Scientist: The target is nuclear transport factor 2 from Trypanosomatidae: MSFQEIGTGFIRQYYEFFSKNRTQLAGVYRPTSLMTWVGEQIQGGENIMARFANLSFDEALFKTEDIDCHPSLSGGVLVVVNGEVLLKGESHPLKFNDVFHLAQEGSQWYISNQIFRIVGGGGH

The starting antibody Fv is: VH: QVQLVQSGAEVKKPGSSVKVSCKASGYTFSNYYISWVRQAPGQGLEWIGGIASYNGKTNYNAKFQGRVTITVDKSTTTAYMELSSLRSEDTAVYFCARQNIFLKTTGLDVWGQGTTVTVSS VL: DIQMTQSPSSLSASVGDRVTITCKASQSISKYLAWYQQKPGKAPKFLIYAASSLESGVPDRFSGSGSGTDFTLTISSLQPEDFATYFCQQNYTDYFTFGQGTKLEIK

Folding the sequences together gives this model.
């Protein structure tokens, strides 16, 4: 099932680069990519990478707990990730949800859409 | 450790075929294209074609279309390149190399050691 | 086909010299340009991607620049281990093409 291989292979590489070599992620976005990052919409790979350059996520430790992959219309892959991220210097991880739609351009896969959220627990 | 390990040198007669293998290890095979590149003695690099490991879809240089077949075996994480109707000008070192299917900008980041193919009467 | 043309074809230089090699594409390839180093009897070694980004483990004396059709590889202070042949390659299309190579020799 190629959508499963594409989705899980993508997730394994994405968070590794995010933590350790974030600038390489420029290659997974396009000018048409749209990301919502904790409620803020960011259009285009250049703007997305500029946001990532200002994050305090250096050496963050990501742990993926669930990775769900579906084929999407037009041959893409929908990926939903639940996990935890431990920020450098913190003692408690944050729960997150990250949703990706992967599309093809020629032979290459890229993120057409992404929604990243920190997931609040029972903070009520 | 990421490696591409190729089969050994071949000596072939004109008109025959050669099949070179490229065994991948140390990485997720399905996340990469495998390209084949050759280098004739004293010459530059020539792209032959490539294959997406996850679905077996190929793309060939028109110069080799009809004479080249590139395949993968996902169970052994091995790519193959077969060149038929060999001529003396096919004498070269044949390399396999990988490209990430998600990071287009990275080019061919890991190369096999090369396989020398000599075509002589 | 996108043709890639390197200049010069060969170059003699001394240890410590600053060396510049150029690569021209027959049409715009944006930033989709890689550089490789090849020593005799060895496979090419990946140096630079996206025209200007260094691959992990590549010394700082290597740098790349350019976008569109004109690209440059620079070695700021040549070391003995840098004598090799250098190739540019476009990966803008799925039909890869290489420059003809620039042989860098010790003076």

Where do they meet?

Colleague: The structures and outcomes I describe are computed predictions, unverified by measurement. Numbering is sequential along each chain, and residues without a heavy-chain or light-chain label are the target's.

The site spans helical residues, including Ile6, Phe10 and Phe17, and the strands and loop from Gln104 to Trp109. Heavy-chain Ile101, Phe102 and Leu103 in CDR-H3 cover its hydrophobic centre, flanked by hydrogen bonds from heavy-chain Tyr54 and light-chain Asp94.

Scientist: Heavy-chain Asn31 in CDR-H1 rests against Gly9. Is Asn31Ser deleterious to binding?

Colleague: No, it is predicted to be advantageous, and joins the parent sequence, our running best. Serine only grazes Gly9 and Gln13, while the heavy-chain Tyr54 backbone gains a hydrogen bond to Ser2. A smaller residue may sit more comfortably beside the helix.

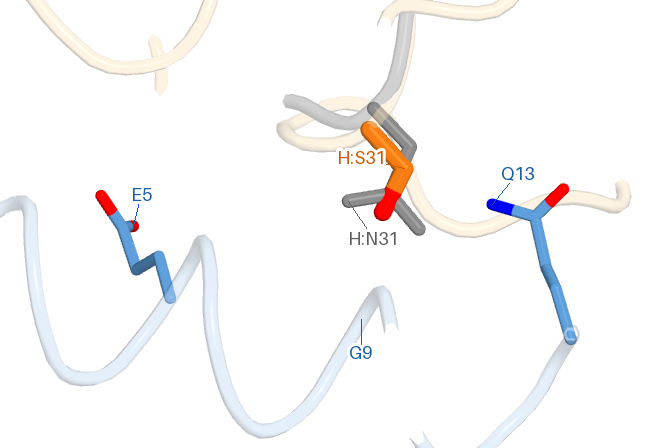
Heavy-chain Asn31Ser near Glu5, Gly9 and Gln13, with the old side chain gray, the new orange and target residues blue. Each close-up shows one of several predicted models, with close polar atoms joined by dashes; the description keeps to bonds found in a majority of the models.

Scientist: Heavy-chain Thr106 in CDR-H3 makes no lasting contact. Does Thr106Tyr tend to improve or spoil binding?

Colleague: Neither, in the predictions, so the parent sequence stays. Tyrosine reaches Gln24, but heavy-chain Thr28 loses its hydrogen bond to Arg12, perhaps cancelling the gain.

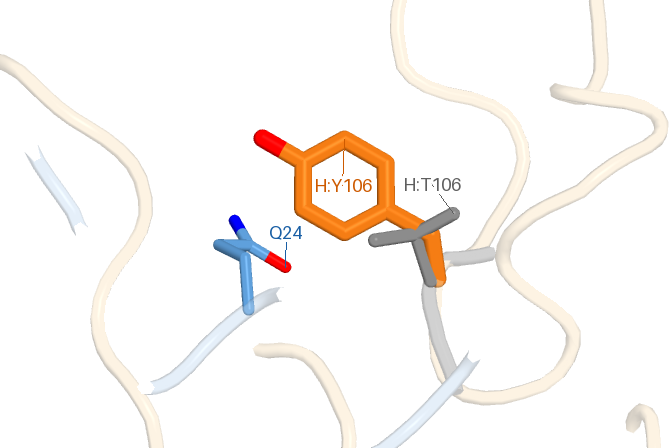
Heavy-chain Thr106Tyr near Gln24.

Scientist: Heavy-chain Ser30 touches Glu5, while heavy-chain Tyr54 in CDR-H2 lies against Ile6 and Trp109 and hydrogen-bonds to Ser2, Gln104 and Trp109. Does Ser30Val with Tyr54Ile lose or gain affinity?

Colleague: It loses predicted affinity. Valine brushes Glu5, and isoleucine meets Ser2, Glu5 and Ile6 without hydrogen bonding. Those missing bonds may be responsible, though neither mutation is isolated.

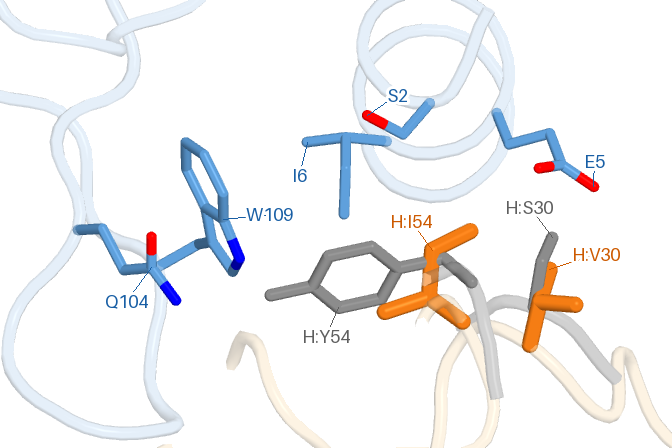
Heavy-chain Ser30Val and Tyr54Ile near Glu5, Ile6, Gln104 and Trp109.

Scientist: Heavy-chain Ser31 grazes Gly9 and Gln13. Suppose Ser31Leu accompanies that same heavy-chain Tyr54Ile. Is this a poorer binder?

Colleague: Yes, it is modelled as poorer. Leucine settles against Gly9, and heavy-chain Lys104 gains a salt bridge to Glu105, but the tyrosine's hydrogen bonds vanish again. That makes the shared mutation the likelier cause.

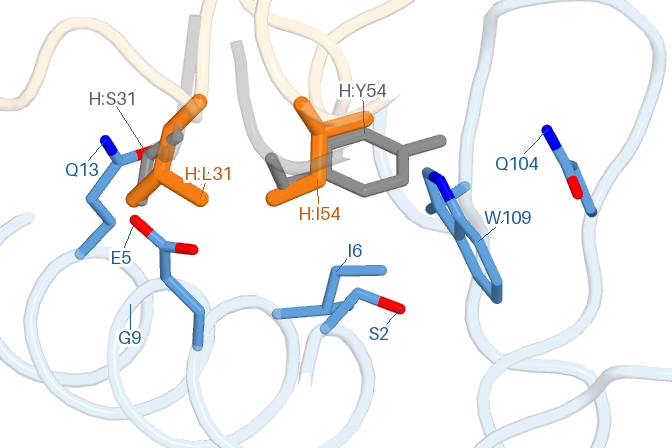
Heavy-chain Ser31Leu and Tyr54Ile near Ile6, Gly9, Gln104 and Trp109.

Scientist: Neither heavy-chain Ala52 in CDR-H2 nor heavy-chain Thr106 consistently touches the target. What's the verdict on Ala52Leu with Thr106His?

Colleague: Favourable: predicted binding improves, and both carry forward. Leucine reaches Ser107, and histidine hydrogen-bonds to Gln24. Either could help by engaging more of the site, despite some losses elsewhere.

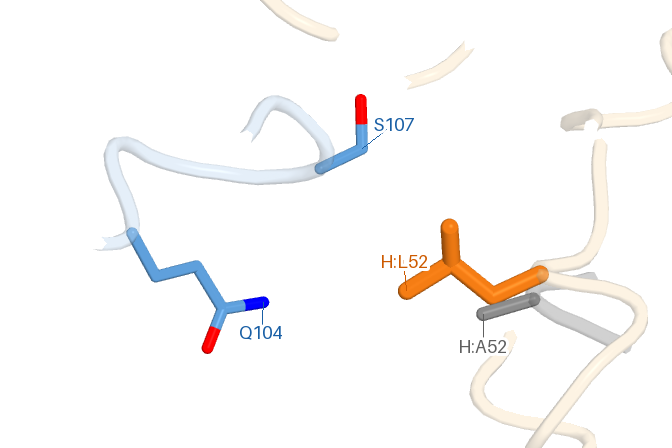
Heavy-chain Ala52Leu near Gln104 and Ser107.

Scientist: Heavy-chain Ile101 leans on Trp109, and their backbones share a hydrogen bond. Do you estimate that Ile101Leu strengthens, weakens or preserves binding?

Colleague: Weakens, by this prediction. The backbone bond survives, but the packing goes. Isoleucine's branch close to the backbone probably fits the tryptophan better.

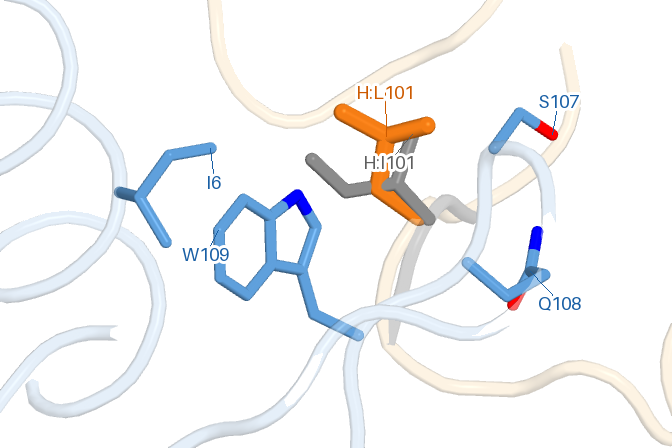
Heavy-chain Ile101Leu near Ile6, Ser107, Gln108 and Trp109.

Scientist: Heavy-chain Phe102 nestles among Ile6, Gly9, Phe10 and Trp109, and heavy-chain Ser30 touches Glu5. Is Ser30Gly with Phe102Leu deleterious?

Colleague: Yes, severely so in the predictions. The antibody shifts, putting leucine against Phe10, Gln13, Phe17 and Val28, while the glycine backbone bonds to Gln13. The aromatic ring may hold the original position, though glycine's flexibility could also matter.

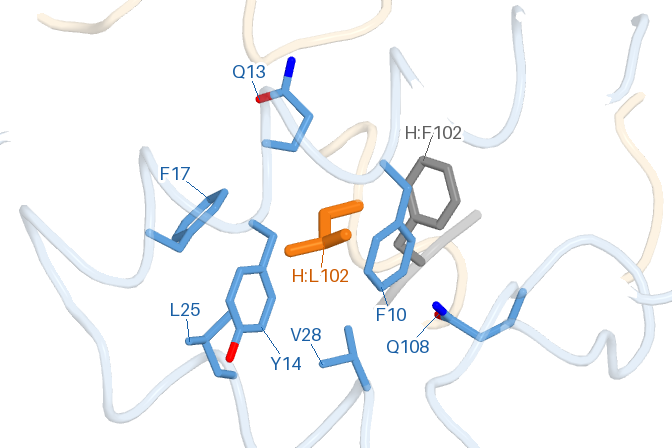
Heavy-chain Phe102Leu near Phe10, Gln13, Phe17 and Val28.

Scientist: Back to heavy-chain Ser31, lightly touching Gly9 and Gln13. Does Ser31Pro improve or spoil binding?

Colleague: It is expected to spoil it. Proline skims only Gln13, and hydrogen bonds disappear from heavy-chain Thr28 to Arg12 and heavy-chain Tyr54 to Gln104. Its rigid backbone may distort the loop.

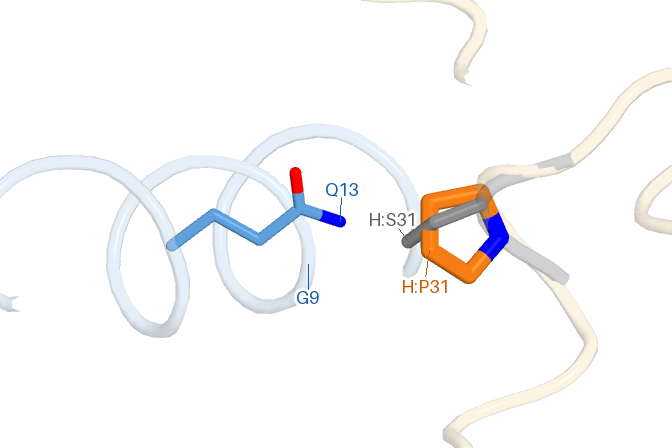
Heavy-chain Ser31Pro near Gly9 and Gln13.

Scientist: Heavy-chain Tyr54 bonds to Gln104 and Trp109, and heavy-chain Phe102 sits between the helix and Trp109. Does Tyr54Met with Phe102Met lose or gain affinity?

Colleague: It loses a great deal of predicted affinity. The antibody cannot be placed reliably, so contacts offer no explanation. Flexible methionines may be poor substitutes for flat rings.

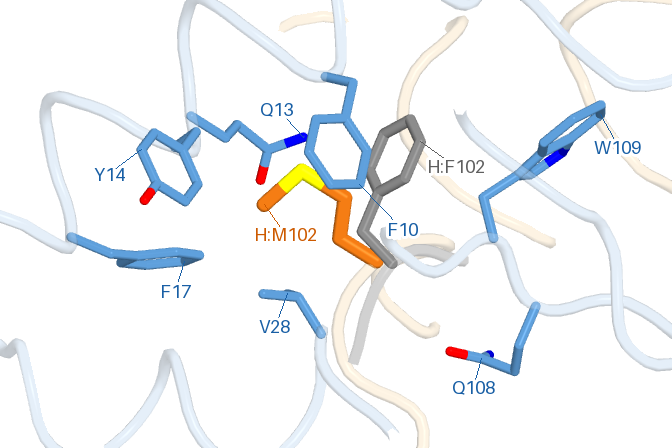
Heavy-chain Phe102Met near Phe10, Phe17 and Trp109.

Scientist: Heavy-chain Tyr32 in CDR-H1 just reaches Gln13. Suppose Tyr32Phe accompanies heavy-chain Phe102Leu, replacing the ring beside Phe10 and Trp109. Is this a poorer binder?

Colleague: Yes, far poorer as modelled, with no dependable placement. Every variant replacing heavy-chain Phe102 fares very badly, which implicates that ring, although each carries a second mutation.

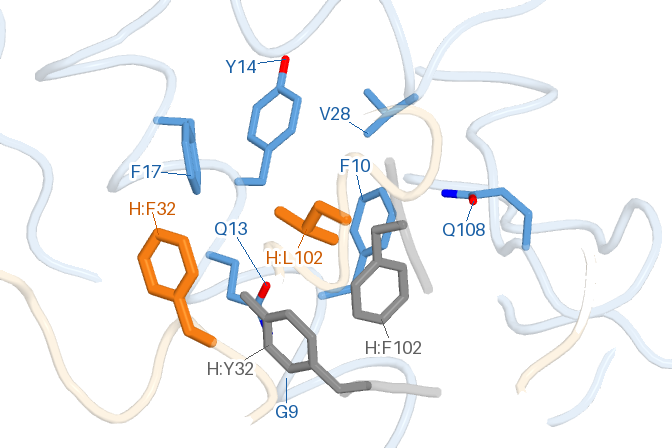
Heavy-chain Tyr32Phe and Phe102Leu near Gly9, Phe10, Gln13 and Phe17.

Scientist: Heavy-chain His106 bonds to Gln24. Light-chain Asp94 in CDR-L3 touches target Gly106 and bonds to Ser107's backbone and side chain. What's the verdict on heavy-chain His106Gly with light-chain Asp94Gly?

Colleague: Unfavourable, with much weaker predicted binding and no trustworthy arrangement of the complex. Glycine has no side chain to make those bonds, so the variant plausibly loses both polar anchors.

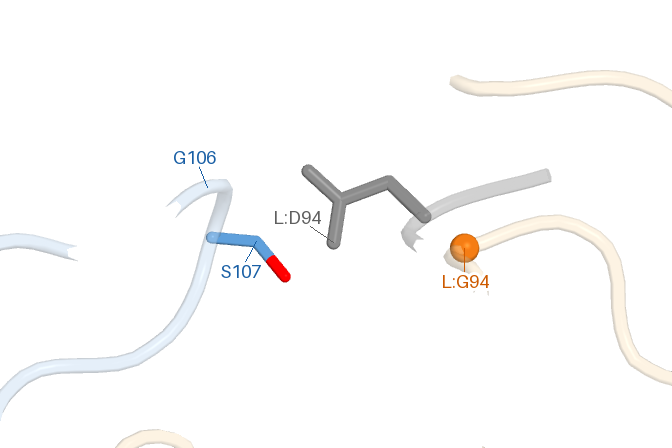
Light-chain Asp94Gly near target Gly106 and Ser107.

Scientist: Does light-chain Asp94Pro alone, replacing that partner of Ser107, strengthen, weaken or preserve binding?

Colleague: Weakens, by the computed estimate. Proline makes no persistent contact, suggesting that aspartate's hydrogen bonds help hold the target loop.

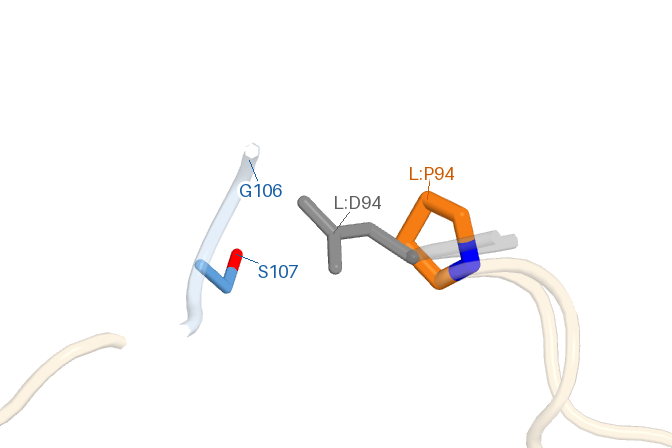
Light-chain Asp94Pro near target Gly106 and Ser107.

Scientist: Heavy-chain Tyr33 in CDR-H1 rests on Ser107, and heavy-chain Gln99 in CDR-H3 grazes Gln108. Is Tyr33Ala with Gln99Lys deleterious?

Colleague: No, the pair is predicted to be advantageous and enters the parent sequence. Alanine loses contact and lysine still only grazes Gln108, so the benefit may be indirect. Heavy-chain His106 now packs against Gln24, and heavy-chain Lys104 forms a salt bridge with Glu105. That bridge also appears in poorer variants, so it is no guarantee.

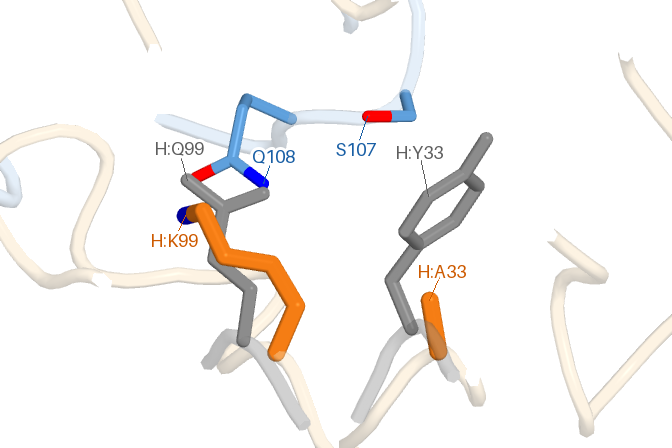
Heavy-chain Tyr33Ala and Gln99Lys near Ser107 and Gln108.

Scientist: Heavy-chain Ser30 contacts Glu5, and heavy-chain Tyr32 brushes Gln13. Does Ser30His with Tyr32Ser improve or spoil binding?

Colleague: It tends to spoil it in the predictions. Histidine keeps the Glu5 contact, serine has none, and heavy-chain Ile101 loses its packing against Trp109. The tyrosine might brace CDR-H3, but either mutation could be responsible.

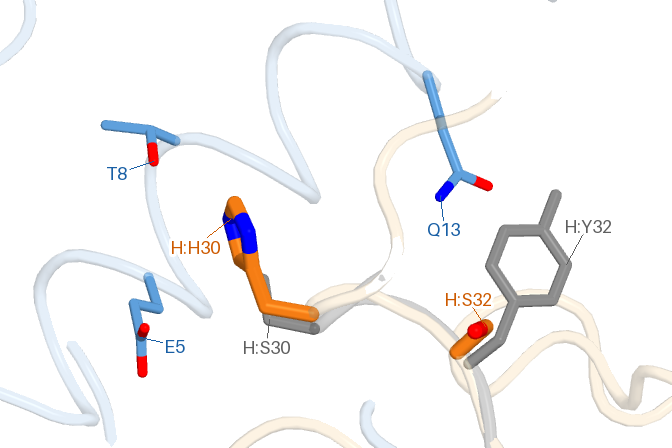
Heavy-chain Ser30His and Tyr32Ser near Glu5, Thr8 and Gln13.

Scientist: Light-chain Glu55 in CDR-L2 has no regular contact. Does Glu55Gln lose or gain affinity?

Colleague: Neither gain nor loss is predicted, and the parent sequence stands. Glutamine also stays clear of the target, so this charge probably matters little.

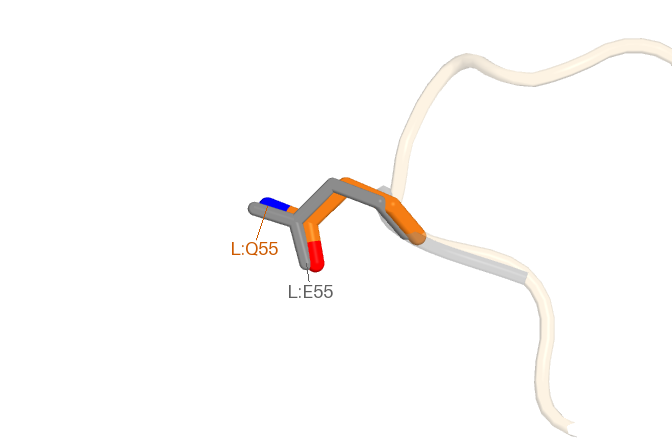
Light-chain Glu55Gln, with no target residue close enough to show.

Scientist: Heavy-chain Tyr54 touches Ser2 and Ile6 and bonds to Gln104 and Trp109, while light-chain Asp94 bonds to Ser107. Suppose Tyr54Lys and Asp94Asn are present. Is this a poorer binder?

Colleague: Yes, a far poorer one by prediction. Lysine still meets Ser2 and Ile6, asparagine scarcely reaches Ser107, and both positions lose their hydrogen bonds. Heavy-chain Lys104 also lies near the similarly charged Arg30. Lost bonds and repulsion may both contribute.

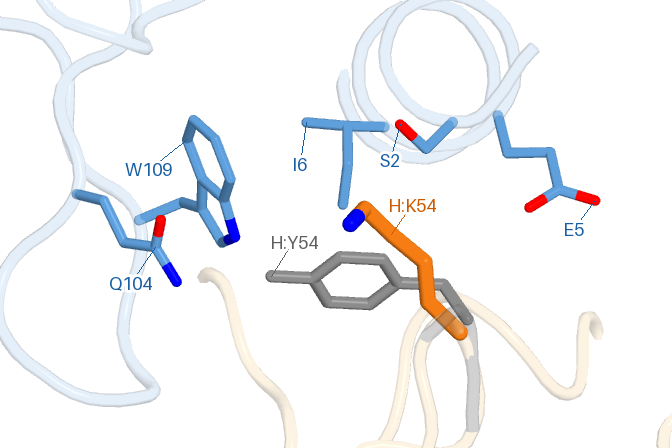
Heavy-chain Tyr54Lys near Ser2, Ile6, Gln104 and Trp109.

Scientist: Which variant ranks best overall?

Colleague: The one carrying heavy-chain Asn31Ser, Tyr33Ala, Ala52Leu, Gln99Lys and Thr106His. It has a confidently modelled interface and is predicted to bind far better than the start: VH: QVQLVQSGAEVKKPGSSVKVSCKASGYTFSSYAISWVRQAPGQGLEWIGGILSYNGKTNYNAKFQGRVTITVDKSTTTAYMELSSLRSEDTAVYFCARKNIFLKTHGLDVWGQGTTVTVSS VL: DIQMTQSPSSLSASVGDRVTITCKASQSISKYLAWYQQKPGKAPKFLIYAASSLESGVPDRFSGSGSGTDFTLTISSLQPEDFATYFCQQNYTDYFTFGQGTKLEIK

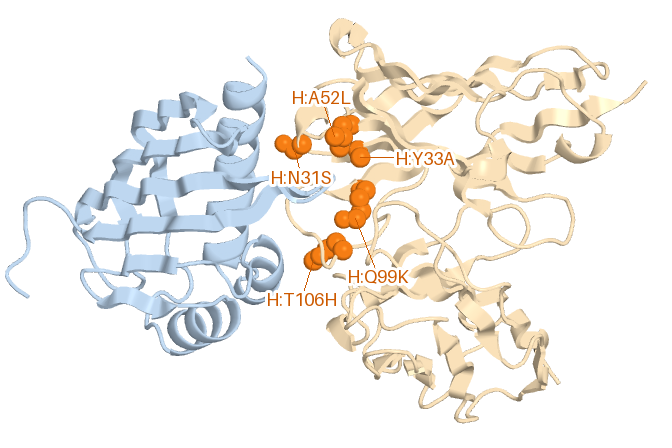
The final complex, with the target pale blue, the binder pale orange and changed side chains as orange spheres.

Scientist: So what does this target want from a binder?

Colleague: The predictions favour a closely fitted hydrophobic centre, with heavy-chain Ile101 against Trp109 and the aromatic heavy-chain Phe102 among Ile6, Gly9, Phe10 and Trp109. Around it they favour hydrogen-bonding side chains: heavy-chain Tyr54 for Gln104 and Trp109, and light-chain Asp94 for Ser107. A small serine suits heavy-chain position 31. Heavy-chain Leu52 with His106, and heavy-chain Ala33 with Lys99, are supported only as pairs.

They argue against proline at heavy-chain 31 or light-chain 94, and against replacing the rings at heavy-chain 54 and 102, though that evidence comes from paired mutations. Hydrophobicity alone seems insufficient, since even leucine at heavy-chain 101 lowers predicted affinity.